Target, protein DsrB from Sodalis glossinidius: MKLHNRVTVKTDGGPRREGTILAVEEFSEGVMYLVSLDDYPTGIWFFNELSSPDGIFVEPVVGETQAK

Starting design, a 94-residue minibinder: GSLVGFEEGEFTKIDDEELKSVLRYVVESGIIASYVLDVPEKNRYYLFTFRKFDDGTIEVNVEQYDNGVKTQEMIFYINAKSPNYLKHFEYVLQ

Structure prediction before any mutation:
């Protein structure tokens, strides 16, 4: 996943939310993404850990978002 | 480097024993807790608030106050189920 990609994120146990990647920072154990959301346009940081499904906060949306 | 929105250097050498102990407390108990990091020479403090959700997600909210006024806020999410969650928290502070 890279800058400007559309993604979904998990936050508080509710449905995943759609957002746009604003920044990417790589670390040895995973990748940190800054993701813009409709209600938080400046973005929230998520750490995607490579070793656990529970540590995957940010997932790509394959292709474009469906029509609204 | 440093994360967007914070001054470079203030997080690179935090004496983080107390900060990590509060995070560990929240992870182990599930009870929301906060910690204040003072930078009194700049009339500044940071308020860290840690919240754990039922799925093991940790929300970290960091607020910067300058001269008593909130000037910056950052939110980030990490996984408490990871045995390395404290290390992941350190990445945020770099």
């Amino acid at each position: 996943m890279k800058l400007h990609n559309r993604v979904t994120v998990k936050t508080d146990g509710g449905p995943r939310r759609e957002g746009t990647i604003l920044a990417v920072e790589e670390f040895s154990e995973g990748v940190m993404y800054l993701v813009s959301l409709d209600d938080y346009p400046t973005g929230i940081w998520f750490f995607n850990e490579l070793s656990s499904p529970d540590g995957i906060f940010v997932e790509p949306v394959v292709g474009e978002t469906q029509a609204k | 480097g440093s994360l967007v929105g914070f001054e470079e250097g203030e997080f690179t050498k935090i004496d983080d024993e107390e900060l990590k102990s509060v995070l560990r407390y929240v992870v182990e108990s599930g009870i929301i807790a906060s910690y204040v990091l003072d930078v009194p020479e700049k009339n500044r403090y940071y308020l860290f608030t840690f919240r754990k959700f039922d799925d093991g997600t940790i929300e970290v909210n960091v607020e910067q106050y300058d001269n008593g006024v909130k000037t910056q806020e950052m939110i980030f999410y990490i996984n408490a189920k990871s045995p390395n969650y404290l290390k992941h928290f350190e990445y945020v502070l770099q």

The site on DsrB combined hydrophobic strand residues, including F27, M32, I44, W45, F46 and F47, with the acidic E25, E29, E49 and D54. The binder's fourth strand lay along it, with I75 and Y77 making backbone hydrogen bonds to the target, while its second helix met target F27, E29, M32, F47 and E49. Nothing here was measured; all structures and binding effects were computed. Each variant was built on the current lead and compared with it, beginning with the starting design.

N84→L + Y91→F came out far behind in the prediction. Binder Y91 had rested against target F27 and F47, while N84, in a loop, had no lasting contact. The variant could not be placed reliably on the target, so the contacts did not reveal whether the missing hydroxyl or the new leucine was responsible.

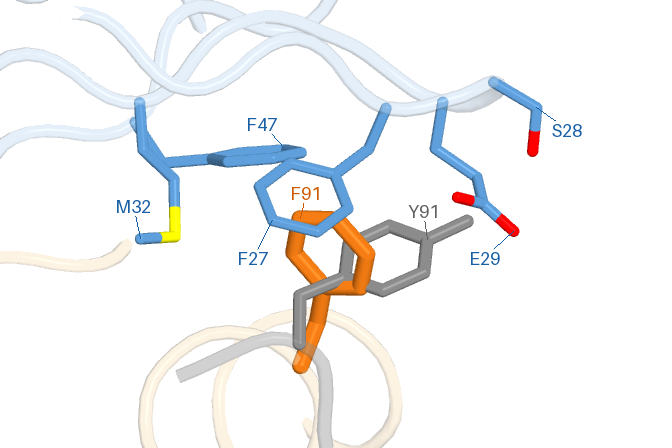
Y91→F beside target F27, E29 and F47, with the old side chain gray, the new one orange and target residues blue. Dashes in these pictures mark polar contacts in a single prediction; a bond that most other predictions lack is treated as absent in the text.

K87→N + Y91→E was predicted to be neutral and was not kept. Binder K87 lost its salt bridge to target E29, and E91 left target F47 but still met F27. New hydrogen bonds, from E91 to target S28 and from binder N84 to target E29, may have compensated.

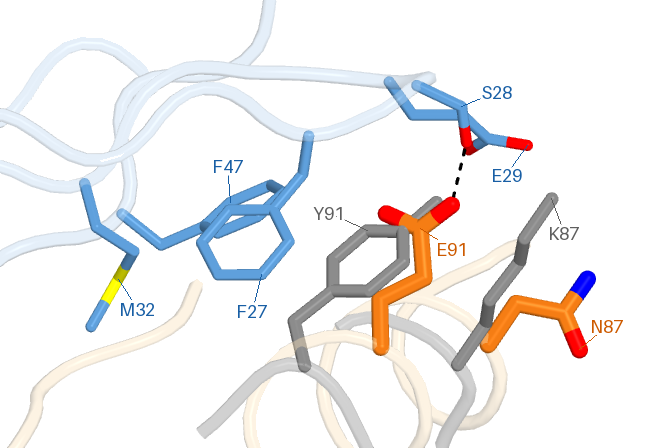
K87→N + Y91→E near target F27, S28, E29 and F47.

With Y77→I + N79→L, predicted affinity fell. On the binder's fourth strand, Y77 had lain against target T11, I44, F46 and F57, and N79 had hydrogen-bonded to target E49. No dependable binding mode emerged, plausibly because isoleucine covers less surface than tyrosine and a leucine side chain cannot form hydrogen bonds.

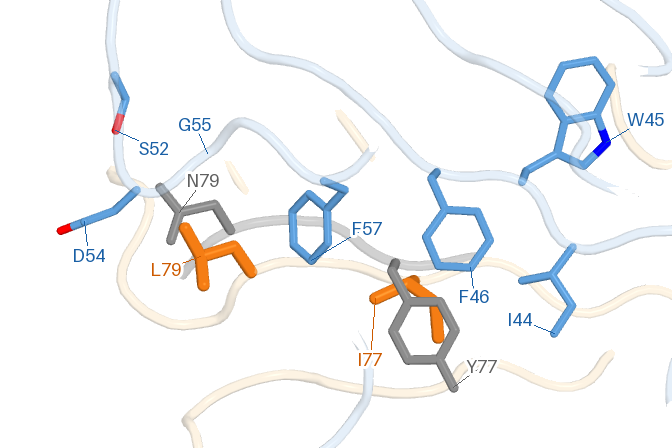
Y77→I + N79→L among target I44, F46, D54 and F57.

K87→H + H88→V was predicted to destabilize the complex. These helix positions had supplied the salt bridge to target E29 and packing against F47 and E49. The new arrangement was uncertain, but histidine is mostly uncharged and valine suits helices poorly, so either edit could have contributed.

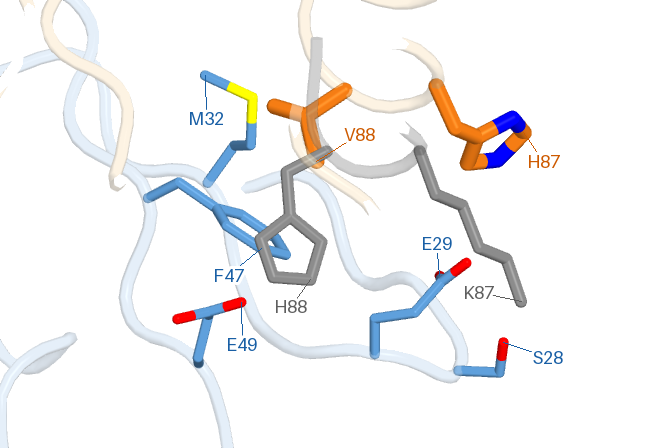
K87→H + H88→V near target E29, F47 and E49.

N84→S + H88→I left predicted affinity about level and was set aside. Binder S84 stayed off the target, while I88 met target F47 and E49 as histidine had, suggesting that the ring was not essential. Elsewhere, binder L3 and M74 lost contact with target W45.

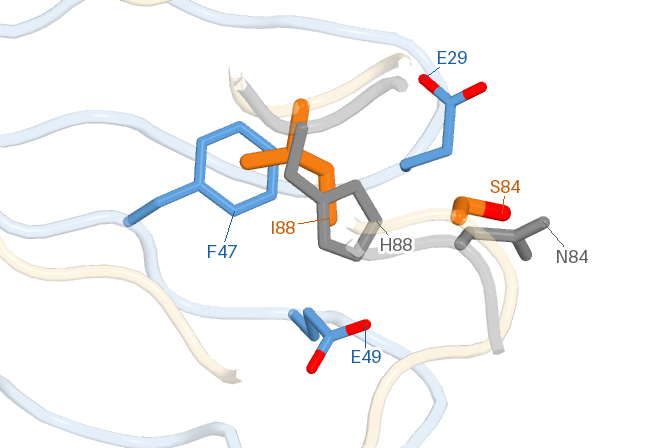
N84→S + H88→I with target E29, F47 and E49.

The variant M74→Q + H88→Q was predicted to bind worse. Binder M74 had touched target W45, and H88 had touched F47 and E49. Polar amides may have covered the aromatic rings less well, though there was no trustworthy model of the complex to confirm this.

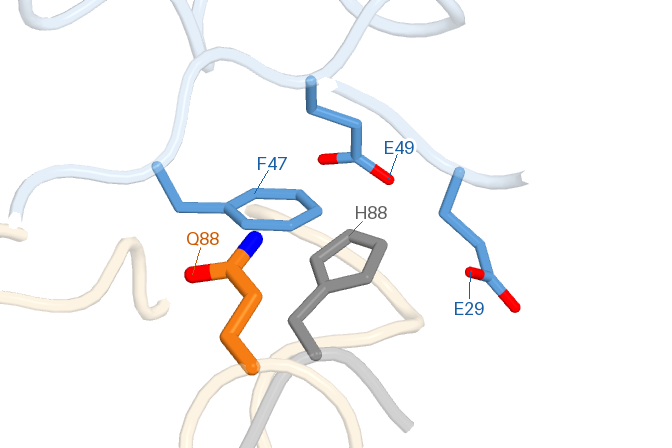
H88→Q beside target E29, F47 and E49.

L3→K + T57→W + Y77→L + H88→L came out even in the prediction and was not adopted. The binder sat differently: its W57 spread across target T11, L37, Y40, I44 and F46, taking over much of the patch Y77 had covered. Binder L77 kept backbone bonding to target W45 but not F47, L88 moved to target M32 and W45, and K3 lost contact. Given this shift, the result said little about tolerance in the original arrangement.

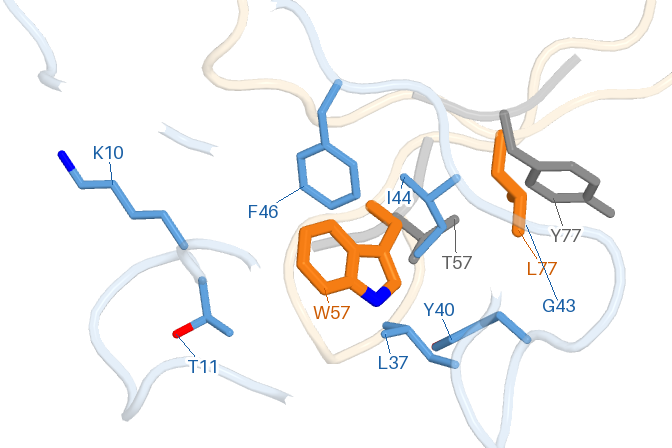
T57→W + Y77→L near target T11, L37, Y40, I44 and F46, with the old binder superimposed on the new pose.

I75→W + S82→Q was predicted to be deleterious. Binder I75 had fitted against target Y40 and I44, and loop residue S82 had hydrogen-bonded to target E49. Both replacements were larger and might have crowded their sites, but the variant found no clear placement.

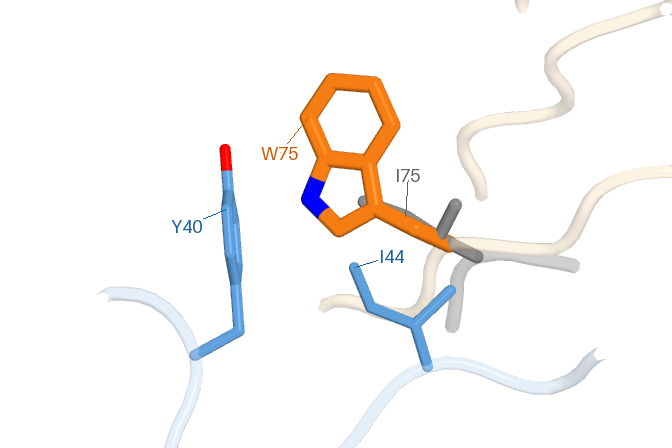
I75→W beside target Y40 and I44.

Predicted affinity held steady with I75→M + Y91→M, so the starting design remained the current lead. Binder M75 preserved the isoleucine's contacts, and M91 reached target F27, E29 and F47. Flexible, hydrophobic methionine seemed an adequate substitute, although binder Y77 lost its backbone bond to target F47 and K81 its salt bridge to target D54.

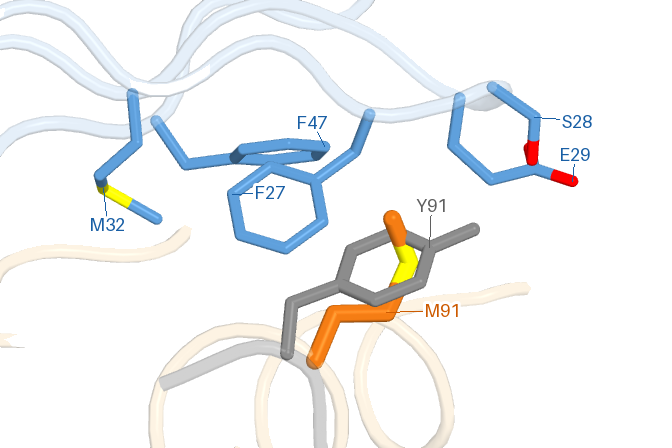
Y91→M near target F27, E29 and F47.

L3→H + V92→F came out far ahead in the prediction and became the current lead. Binder L3, in a loop, had touched only target W45; H3 also packed against E25 and M32 and hydrogen-bonded to E25. On the binder's helix, position 92 traded target M32 for W45. Histidine's flat, polar ring probably suited the boundary between acidic and hydrophobic surface, while phenylalanine offered the tryptophan an aromatic partner. Neither edit was tested alone.

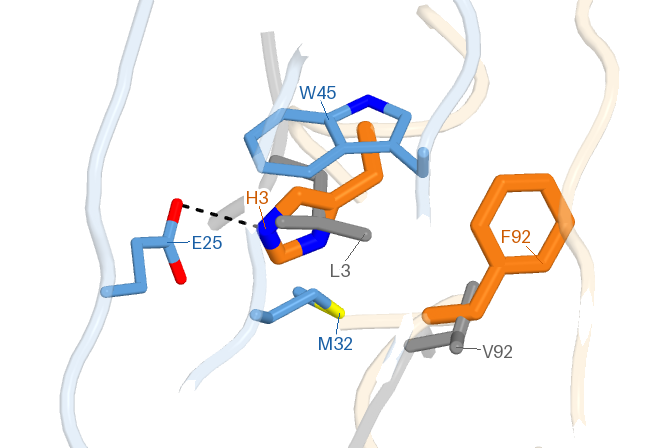
L3→H + V92→F around target E25, M32 and W45.

With K81→H + K87→Y + H88→Q + Y91→V, predicted affinity fell sharply. Removing the binder's lysines broke the salt bridges to target D54 and E29, and V91 lacked the hydrogen bond to E29 that Y91 made in the current lead. New hydrogen bonds from Y87 to target E29 and Q88 to target E49 apparently could not repay those losses.

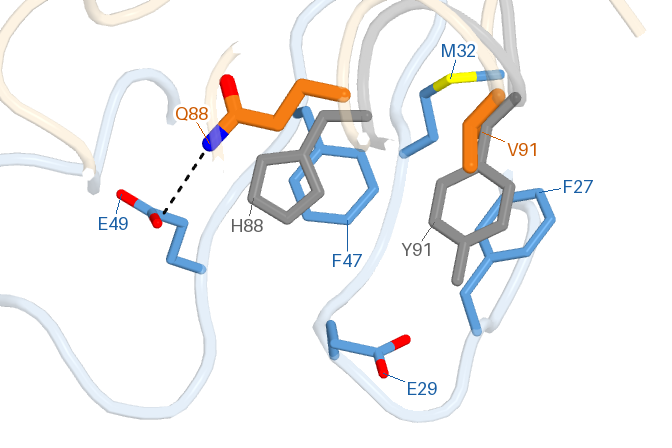
H88→Q + Y91→V among target F27, E29, M32, F47 and E49.

H3→F + Y91→E was predicted to destabilize the complex greatly. Binder F3 still met target M32 and W45 but could not hydrogen-bond to E25. Binder E91 left target F47 and brought a negative charge close to E29. Since Y91→E had appeared in a neutral variant earlier, the cost may have come from losing H3, from repulsion in this setting, or both.

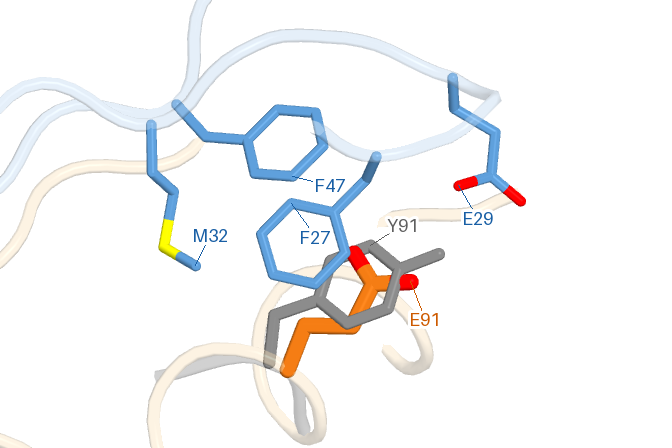
Y91→E beside target F27, E29, M32 and F47.

N61→I + M74→Q + K87→E + H88→Q came out behind in the prediction. Binder E87 replaced the salt bridge to target E29 with a meeting of like charges, a plausible penalty. Among the other binder residues, Q74 only grazed target G43 and W45, Q88 hydrogen-bonded to target E49, and I61 stayed out of contact.

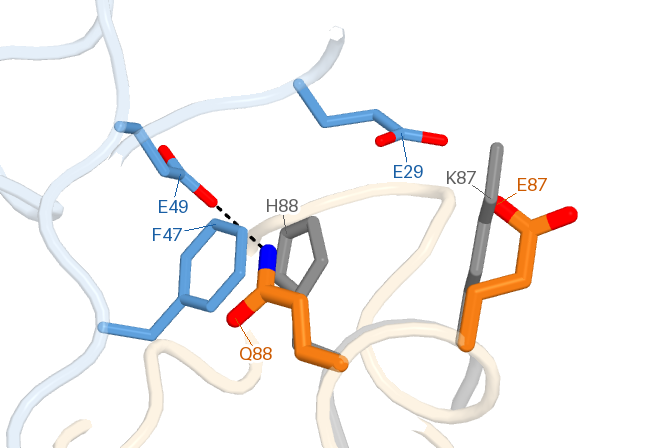
K87→E + H88→Q near target E29, F47 and E49.

The variant K13→D + M74→R + Y91→R + L93→I was predicted to bind far worse. Binder R91 formed a salt bridge with target E29, but R74 left target W45, and binder H3 lost its hydrogen bond to target E25 and its packing against M32. Those losses may have outweighed the new ion pair. Binder positions 13 and 93 had no stable contact before or after.

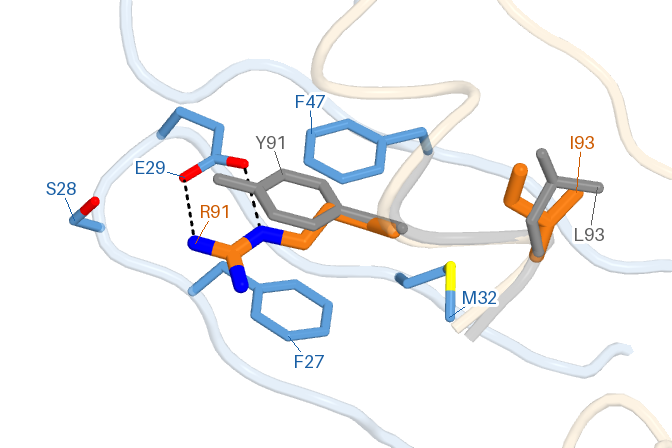
Y91→R + L93→I with target F27, E29, M32 and F47.

F11→L + N79→S was predicted to be neutral and was dropped. Binder position 11 lay outside the interface. The shorter S79 retained target F57 but gave up D54, G55 and the hydrogen bond to E49, suggesting that these were dispensable here.

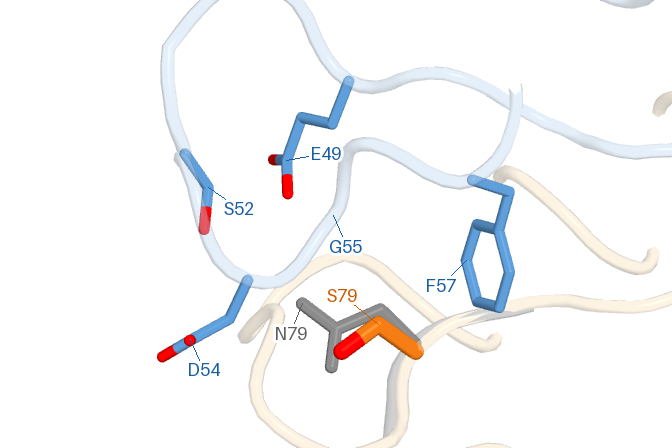
N79→S near target E49, D54, G55 and F57.

Predicted affinity rose with F53→Y + N61→V + Q64→R + F76→L, and all these strand edits entered the current lead. Binder Y53 still touched target D12, while V61 and R64 made no lasting contact. Binder L76 kept target W45 but lost M32 and F47. The contacts did not explain the gain.

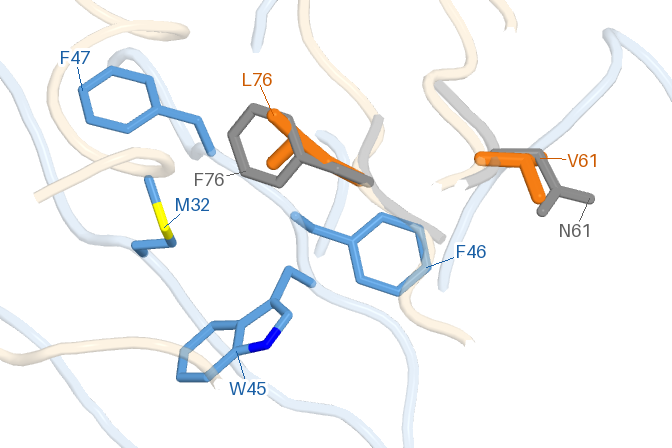
N61→V + F76→L with target M32, W45, F46 and F47.

G1→S + M74→S was predicted to be beneficial and was carried forward. Binder position 1 stayed clear of the target. By now M74 merely brushed target Y40, and S74 had similarly faint contact with Y40 and W45. A small polar residue may have suited this marginal position, although its effect was not isolated.

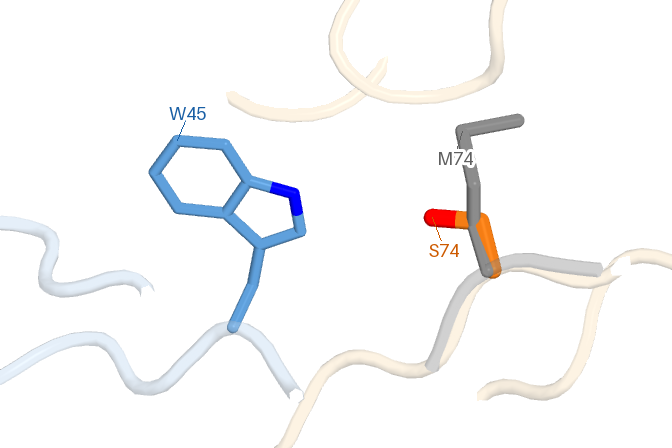
M74→S beside target W45.

S29→T + I58→L + H88→Q + Y91→R left predicted affinity about the same, and the current lead stood. Binder T29 and L58 did not engage the target, and Q88 kept target F47 but not E49. Binder R91 retained the tyrosine's packing partners and formed a salt bridge to target E29 as binder K87 lost its own, perhaps an even exchange.

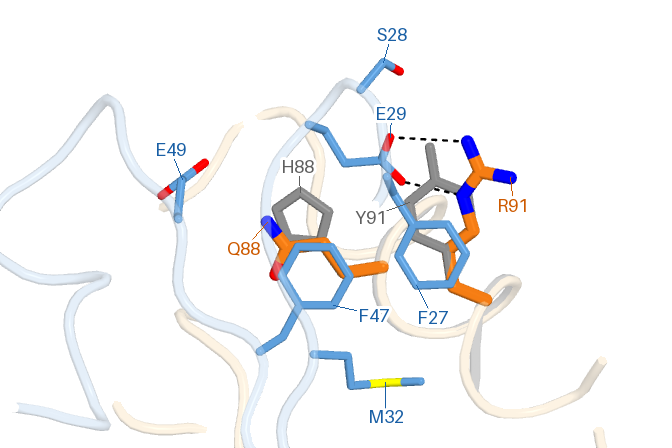
H88→Q + Y91→R among target F27, E29, F47 and E49.

The best design overall carried G1→S + L3→H + F53→Y + N61→V + Q64→R + M74→S + F76→L + V92→F and was predicted to bind far better than the start, with a confidently modelled interface.

Its sequence: SSHVGFEEGEFTKIDDEELKSVLRYVVESGIIASYVLDVPEKNRYYLFTFRKYDDGTIEVVVERYDNGVKTQESILYINAKSPNYLKHFEYFLQ

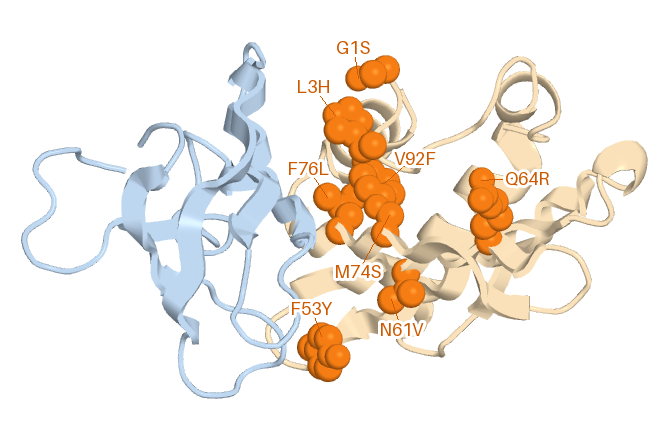
The whole final complex, with the target pale blue, the binder pale orange and side chains that differ from the start as orange spheres.

The predictions favored a binder strand paired with the backbone of target W45 and F47. On it, isoleucine or methionine at 75 covered target Y40 and I44, and tyrosine at 77 covered T11, I44, F46 and F57. The largest predicted gain came jointly from histidine at binder position 3, linking target E25 with M32 and W45, and phenylalanine at 92, against W45. Along the binder's helix, the favored design held lysine at 87 opposite target E29, histidine at 88 against F47 and tyrosine at 91 across F27 and F47. Isoleucine at 88 and methionine at 91 were tolerated, while glutamine at 88 and arginine at 91 fared differently in different combinations.

The predictions disfavored variants that put an acid close to target E29, lost the hydrogen bond to target E25, or removed the lysines facing target E29 and D54 together. Binder variants that enlarged both 75 and 82, made both 77 and 79 aliphatic, or carried a long polar side chain at 74 also came out behind. Because every variant combined edits, these preferences were inferences about each position.